# Reading a nanobody interface on a Rhodobacterales carrier domain

The target, a carrier domain-containing protein from Rhodobacterales: MKSVRSVVIDALDSTIGIRSNPVFFDALTEGRDIELVALEVDSLTRFETLMQIEEALDIEIDDDEMMAQETLDGLIRYVEALAGRTAEVDA

The starting binder, a nanobody: QVQLVESGGGLVQAGDSLRLACAASGIIESIRSIGWFRQAPGKEREYIARISRRYGRAYYADSVKGRYTISRDNAKNTAYLQMNSLKPEDTANYYCAAFPFANPEWPDNFFSYWGQGTQVTVSS

The site combines a hydrophobic helical patch (target L44, F47 and M51) with an acidic stretch (target E54, E55, D58, E60, D62, D63 and D64). Binder F37, Y47, F99, F110 and W114 initially cover the patch, while arginines from CDR1 and CDR2 meet the acids. Numbering is sequential along each chain, not by an antibody scheme.

Every structure and outcome here is computed rather than measured. Each candidate makes replacements in the running best, initially the starting binder, and is compared with it.

## R to L at position 50, Y to M at 59, F to M at 110

Problem: With these replacements, does the binder hold the target any differently?

Solution: Yes, its predicted hold weakens, and no reliable pose emerges. Leucine cannot reproduce binder R50's salt bridges to target E54 and D63, and methionine lacks the hydroxyl that binder Y59 offers target E60. Either loss could matter, as could removing the ring at 110.

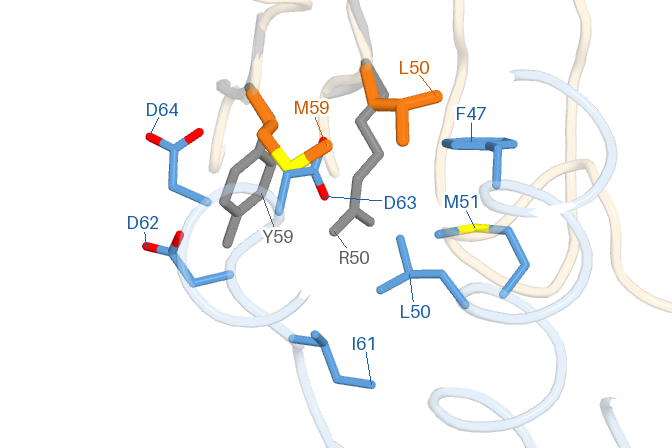
R to L at 50 and Y to M at 59, overlaid on the earlier pose near target F47 and D63, with old side chains gray, new ones orange and target residues blue. The close-ups each come from a single predicted structure, whose polar contacts are dashed; the text counts only contacts that most of the models share.

## R to I at position 54, R to A at 57, F to H at 110

Problem: Does this combination improve binding, or is it a liability?

Solution: It is a large predicted liability, leaving the pose uncertain. The arginines form salt bridges with target D58 and E60, which nonpolar replacements cannot do. Histidine also puts a more polar ring where binder F110 rests on target M51 and Q52.

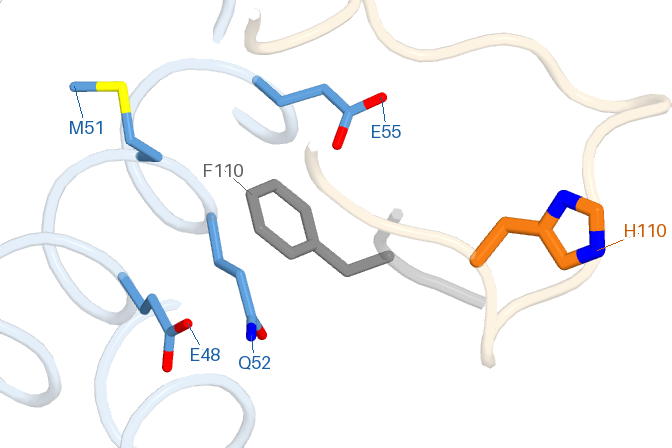
F to H at 110, overlaid on the earlier pose near target M51 and Q52.

## S to R at position 52, F to Y at 99, F to N at 110

Problem: Estimate whether these replacements improve, impair or maintain binding.

Solution: They are predicted to impair it greatly, with no dependable pose. Binder S52 hydrogen-bonds to target E60, and both phenylalanines touch target M51. Adding polar groups beside that methionine may be costly.

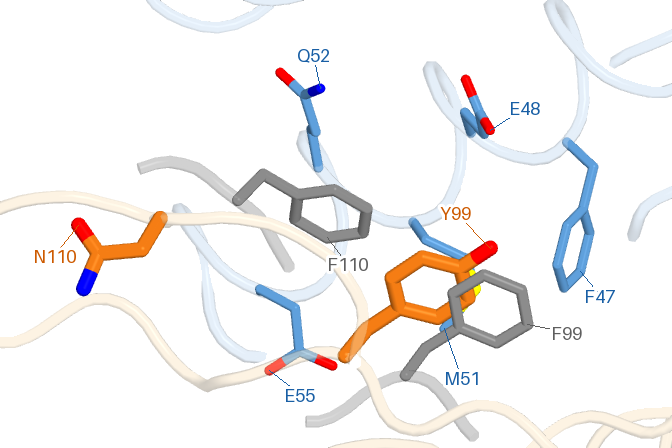
F to Y at 99 and F to N at 110, with target F47, M51 and Q52.

## G to P at position 35

Problem: Would this replacement hurt the binder's grip?

Solution: No, the modelled grip improves. Glycine makes no steady contact, whereas proline's nonpolar ring sits against target F47, plausibly filling a gap. The gain comes even though binder R57 loses its salt bridge to target E60. This candidate becomes the running best.

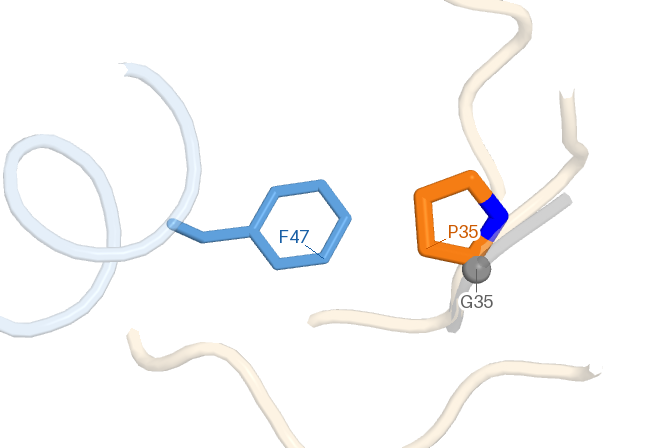
G to P at 35, with target F47.

## R to K at position 54, F to G at 99, F to Y at 110

Problem: Would this candidate bind better or worse than the running best?

Solution: Far worse, by prediction, and its placement is unresolved. Lysine keeps the charge that binder R54 presents to target D58 and D90, and tyrosine keeps a ring. Glycine removes the side chain covering target F47, E48 and M51, making it the likeliest suspect.

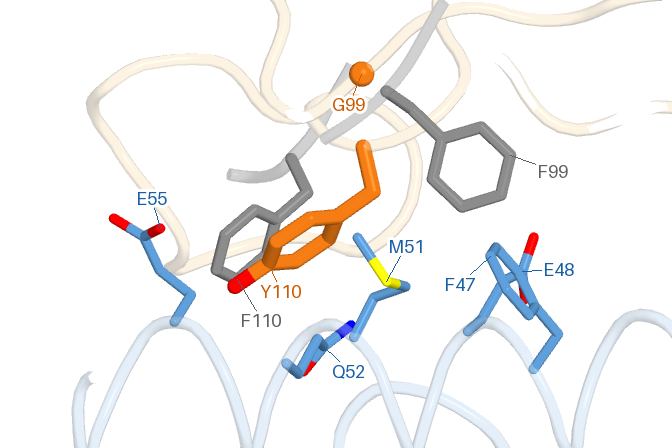
F to G at 99 and F to Y at 110, overlaid on the earlier pose near target F47, M51 and Q52.

## R to L at position 32, R to E at 53, F to G at 110

Problem: Do these replacements change the binder's hold?

Solution: Yes, the predicted hold falls sharply, and no trustworthy pose remains. Binder R32 and R53 pair with target E55 and D58. Neutralizing one and reversing the other probably suits this acidic surface poorly, while glycine gives up the side chain touching target Q52.

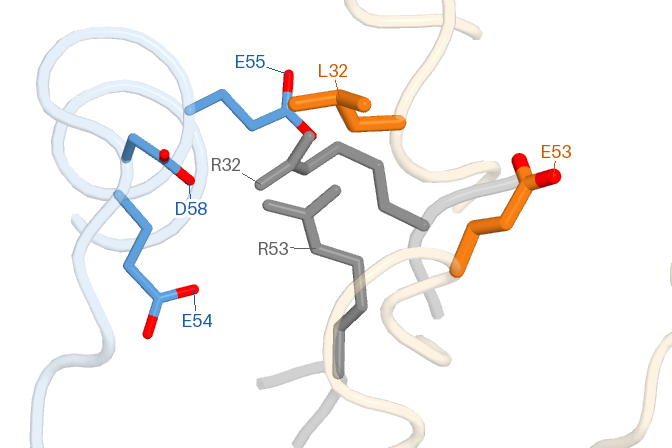
R to L at 32 and R to E at 53, with target E54, E55 and D58.

## R to K at position 32, R to Y at 54, Y to E at 59

Problem: Is this combination an improvement or a liability?

Solution: It is a severe predicted liability, without a settled pose. Lysine preserves the charge facing target E55, but tyrosine cannot make binder R54's salt bridges. Glutamate brings a negative charge to where binder Y59 lies across target E60, D62 and D63, inviting repulsion.

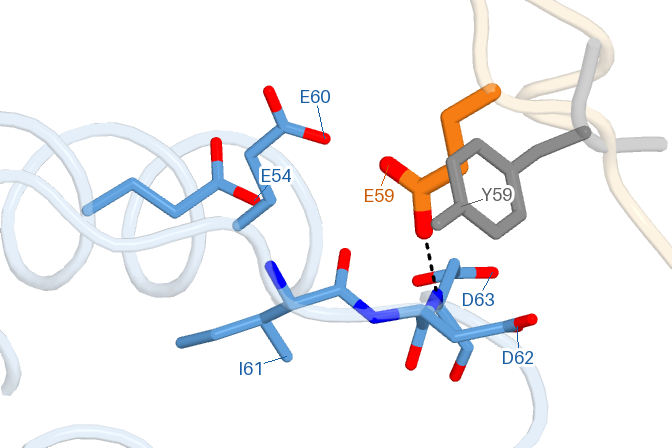
Y to E at 59, with target E60, D62 and D63.

## R to Y at position 57, F to I at 99, P to L at 100

Problem: Estimate whether binding improves, suffers or is maintained.

Solution: It is predicted to be maintained. Binder Y57 trades a salt bridge with target D62 for packing along target E60, I61 and D62. Binder I99 still covers target F47 and M51, suggesting that a ring is optional there. Neither residue at 100 makes steady contact. The running best stays.

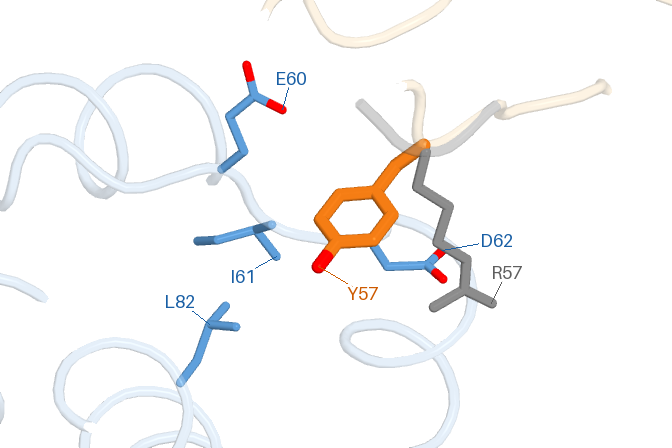
R to Y at 57 near target E60, I61 and D62, with the old binder overlaid on the new pose.

## S to A at position 33, F to Y at 110, S to L at 112

Problem: Would these replacements hurt the binder's grip?

Solution: No, they improve the predicted grip. Binder L112 reaches target F47, where serine made no steady contact. Position 110 still rests on target Q52, and position 33 still only grazes target M51. The added hydrophobic cover is a plausible cause, though it is not isolated. All three replacements carry forward.

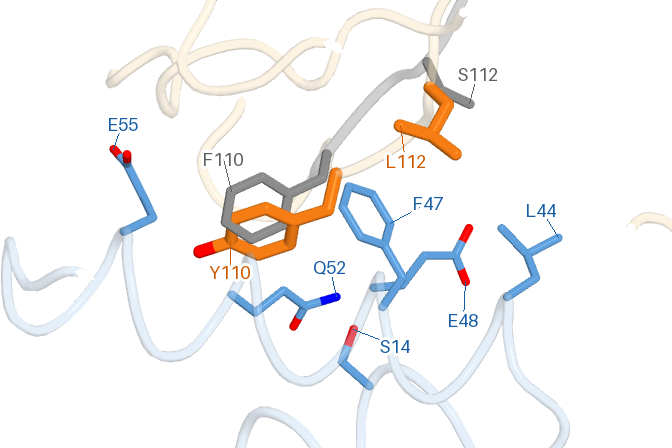
F to Y at 110 and S to L at 112, with target F47, E48 and Q52.

## S to R at position 52, R to K at 54, F to K at 101

Problem: Would this candidate bind better or worse than the running best?

Solution: Neither, as predicted binding is about the same. Binder R52 exchanges serine's hydrogen bond to target E60 for a salt bridge to target D62, while binder K54 loses those to target D58 and D90. Position 101 only brushes target E55 either way. Gains and losses may cancel, and nothing carries forward.

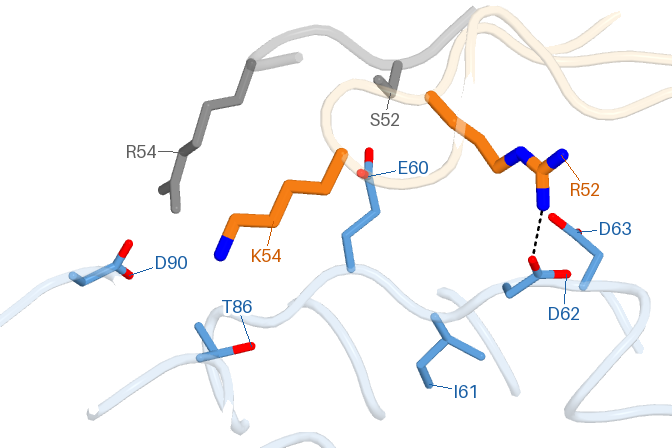
S to R at 52 and R to K at 54 near target E60, D62 and D90, with the old binder overlaid on the new pose.

## R to H at position 32, Y to R at 59, Y to V at 110

Problem: Does this candidate hold the target any differently?

Solution: Yes, its predicted hold is much weaker and its pose unclear. Mostly neutral histidine is a poor substitute for binder R32's pairing with target E55 and D58. The tyrosine rings against target D63, D64 and M67 (position 59) and target Q52 (position 110) also go, so the cause is ambiguous.

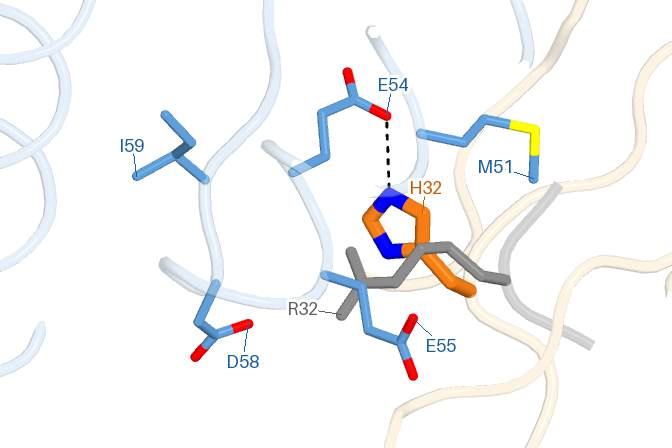
R to H at 32, with target E55 and D58.

## Y to N at position 55

Problem: Does this replacement improve binding, or is it a liability?

Solution: Neither; it is predicted to be neutral. Binder Y55 lies against target E60 and hydrogen-bonds to it through the backbone, whereas asparagine makes no steady contact. Those interactions appear dispensable. The running best stays.

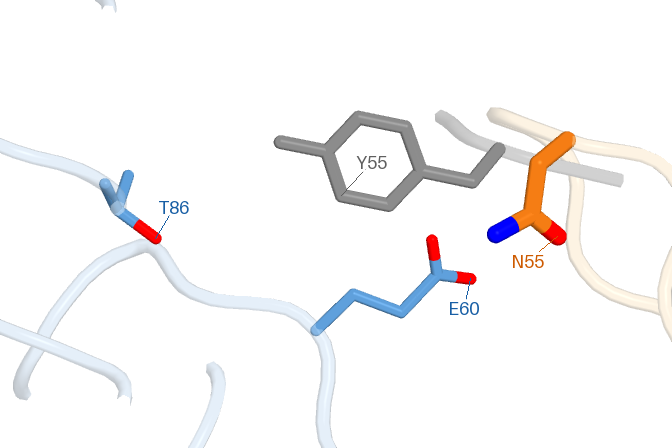
Y to N at 55, with target E60 and T86.

## R to K at position 54, Y to N at 55, F to K at 101

Problem: Estimate whether this set improves, impairs or maintains binding.

Solution: It is predicted to improve binding. Binder K54 loses the salt bridges to target D58 and D90, binder N55 lets go of target E60, and binder K101 only skims target E55. Meanwhile binder R32 gains a salt bridge to target E54. The contacts do not fully explain the gain, and each replacement has appeared in a neutral candidate. Together they carry forward.

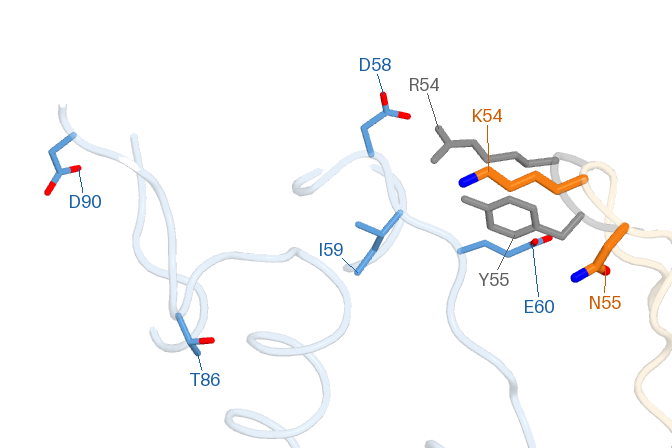
R to K at 54 and Y to N at 55, with target D58, E60 and D90.

## A to E at position 33, Y to K at 59, L to I at 112

Problem: Would these replacements hurt the binder's grip?

Solution: Yes, predicted binding weakens greatly. Binder E33 still touches target M51 but brings a like charge near target E54. Binder K59 pairs with target E60, abandoning tyrosine's packing on target D63, D64 and M67. Binder I112 keeps target E48 but loses target F47. Repulsion and lost packing probably outweigh the new salt bridge.

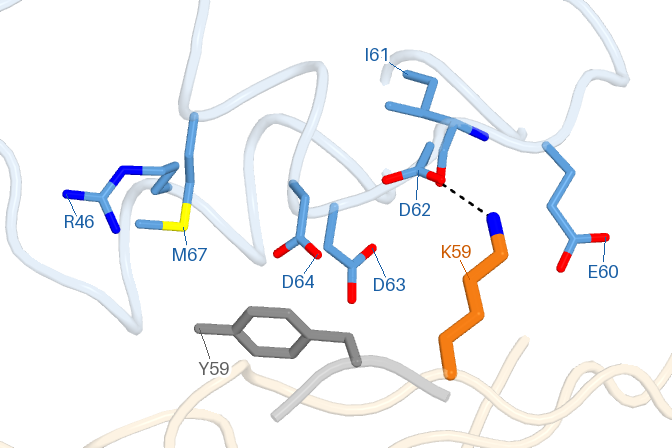
Y to K at 59, with target E60, D63, D64 and M67.

## S to R at position 52, R to V at 53, P to S at 100

Problem: Would this candidate bind better or worse than the running best?

Solution: About the same, by prediction. Binder R52 forms salt bridges with target E54 and E60, but binder R32 loses its own with target E54 and D58, so pairing seems merely redistributed. Positions 53 and 100 have little or no contact before or after. The running best stays.

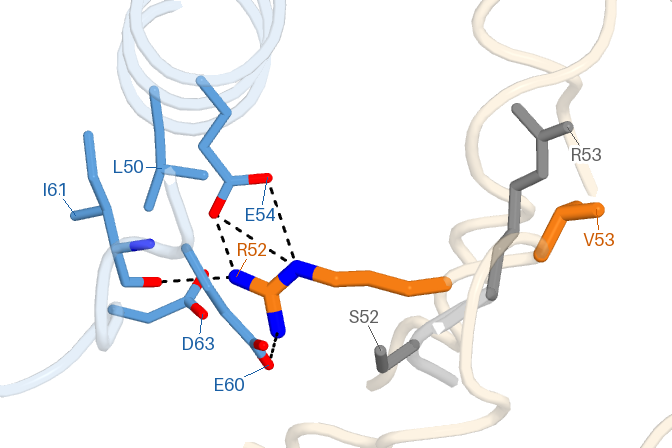
S to R at 52 and R to V at 53 near target E54 and E60, with the old binder overlaid on the new pose.

## R to D at position 32, Y to P at 59, L to V at 112

Problem: Do these replacements alter the binder's hold?

Solution: Yes, the predicted hold drops steeply, with no credible pose. Aspartate would face repulsion where binder R32 pairs with target E54, E55 and D58. Proline removes the ring against target M67 and may distort the backbone, while the shorter valine may fall short of target F47.

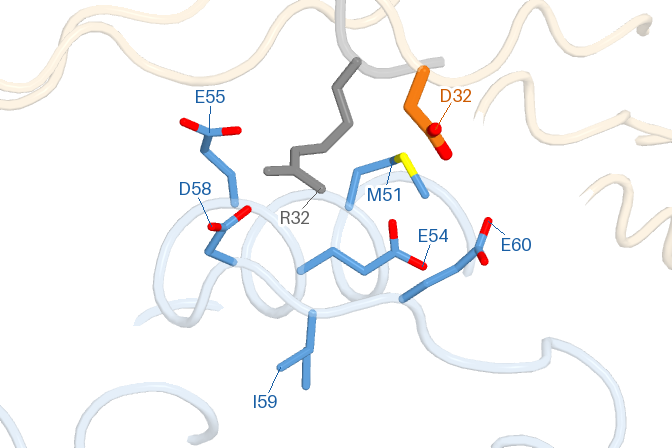
R to D at 32, overlaid on the earlier pose near target E54, E55 and D58.

## S to R at position 52, R to S at 57, A to L at 102

Problem: Does this combination improve binding, or is it a liability?

Solution: It is a major predicted liability. Binder R52 again pairs with target E54 and E60, but binder S57 loses the salt bridge to target D62. Binder L102 loses alanine's packing and backbone hydrogen bond with target E55. Since R52 also appears in neutral candidates, the other replacements are likelier causes.

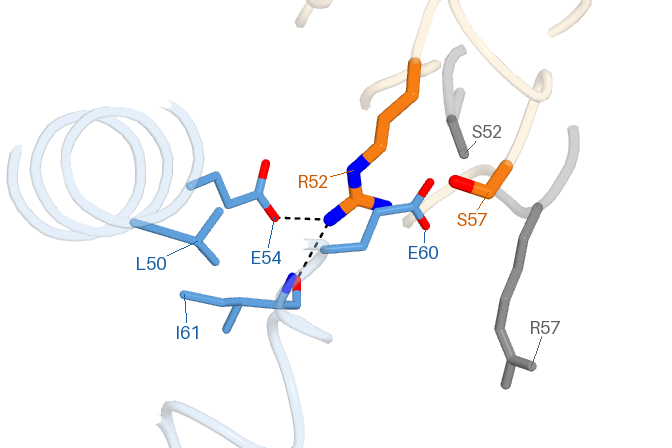
S to R at 52 and R to S at 57 near target E54 and E60, with the old binder overlaid on the new pose.

## P to G at position 35, S to I at 52, A to L at 102

Problem: Estimate whether these replacements improve, impair or maintain binding.

Solution: They are predicted to impair it greatly, leaving no convincing pose. Glycine undoes the favorable proline contact with target F47, isoleucine lacks serine's hydroxyl for target E60, and leucine may be too bulky beside target E55.

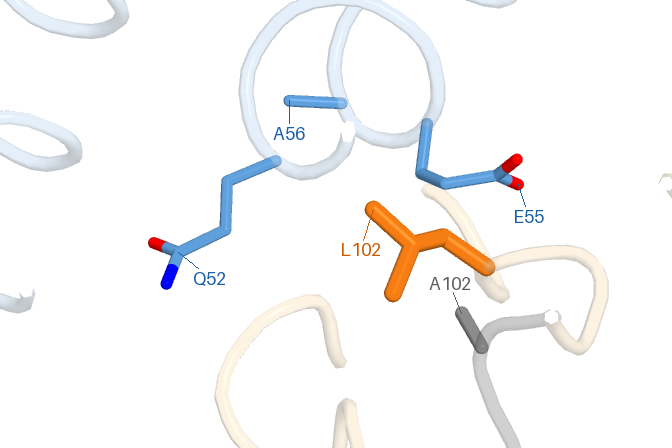
A to L at 102, with target Q52, E55 and A56.

## The overall best

The best design carries binder A33, P35, K54, N55, K101, Y110 and L112. Its predicted binding is far better than the starting binder's, and its interface is modelled with confidence.

Its sequence: QVQLVESGGGLVQAGDSLRLACAASGIIESIRAIPWFRQAPGKEREYIARISRKNGRAYYADSVKGRYTISRDNAKNTAYLQMNSLKPEDTANYYCAAFPKANPEWPDNYFLYWGQGTQVTVSS

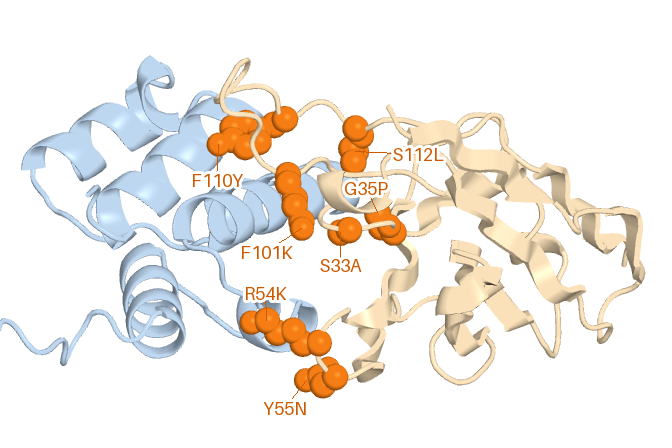
The final complex, with the target pale blue, the binder pale orange and side chains that differ from the start as orange spheres.

## What this target wants

The predictions favor nonpolar cover over target L44, F47 and M51, supplied by binder A33, P35, F37, Y47, F99, L112 and W114. Proline at 35 is the only gain traced to a single replacement. Position 99 appears to need hydrophobic bulk, with isoleucine tolerated in combination, and position 110 fares best with F or Y against target Q52.

Along the acidic stretch, they favor binder R32 against target E54, E55 and D58, and binder R50 against target E54 and D63. They also favor tyrosine at 59, lying on target D63, D64 and M67, and a small residue at 102 beside target E55. Positions 52 to 55, 57, 100 and 101 accept some variation, and extra salt bridges alone do not guarantee a gain.

The predictions argue against acidic side chains at binder positions 32, 33, 53 and 59, against stripping the hydrophobic cover, and against leucine at 102. These cautions are inferences, because each comes from candidates with several replacements at once.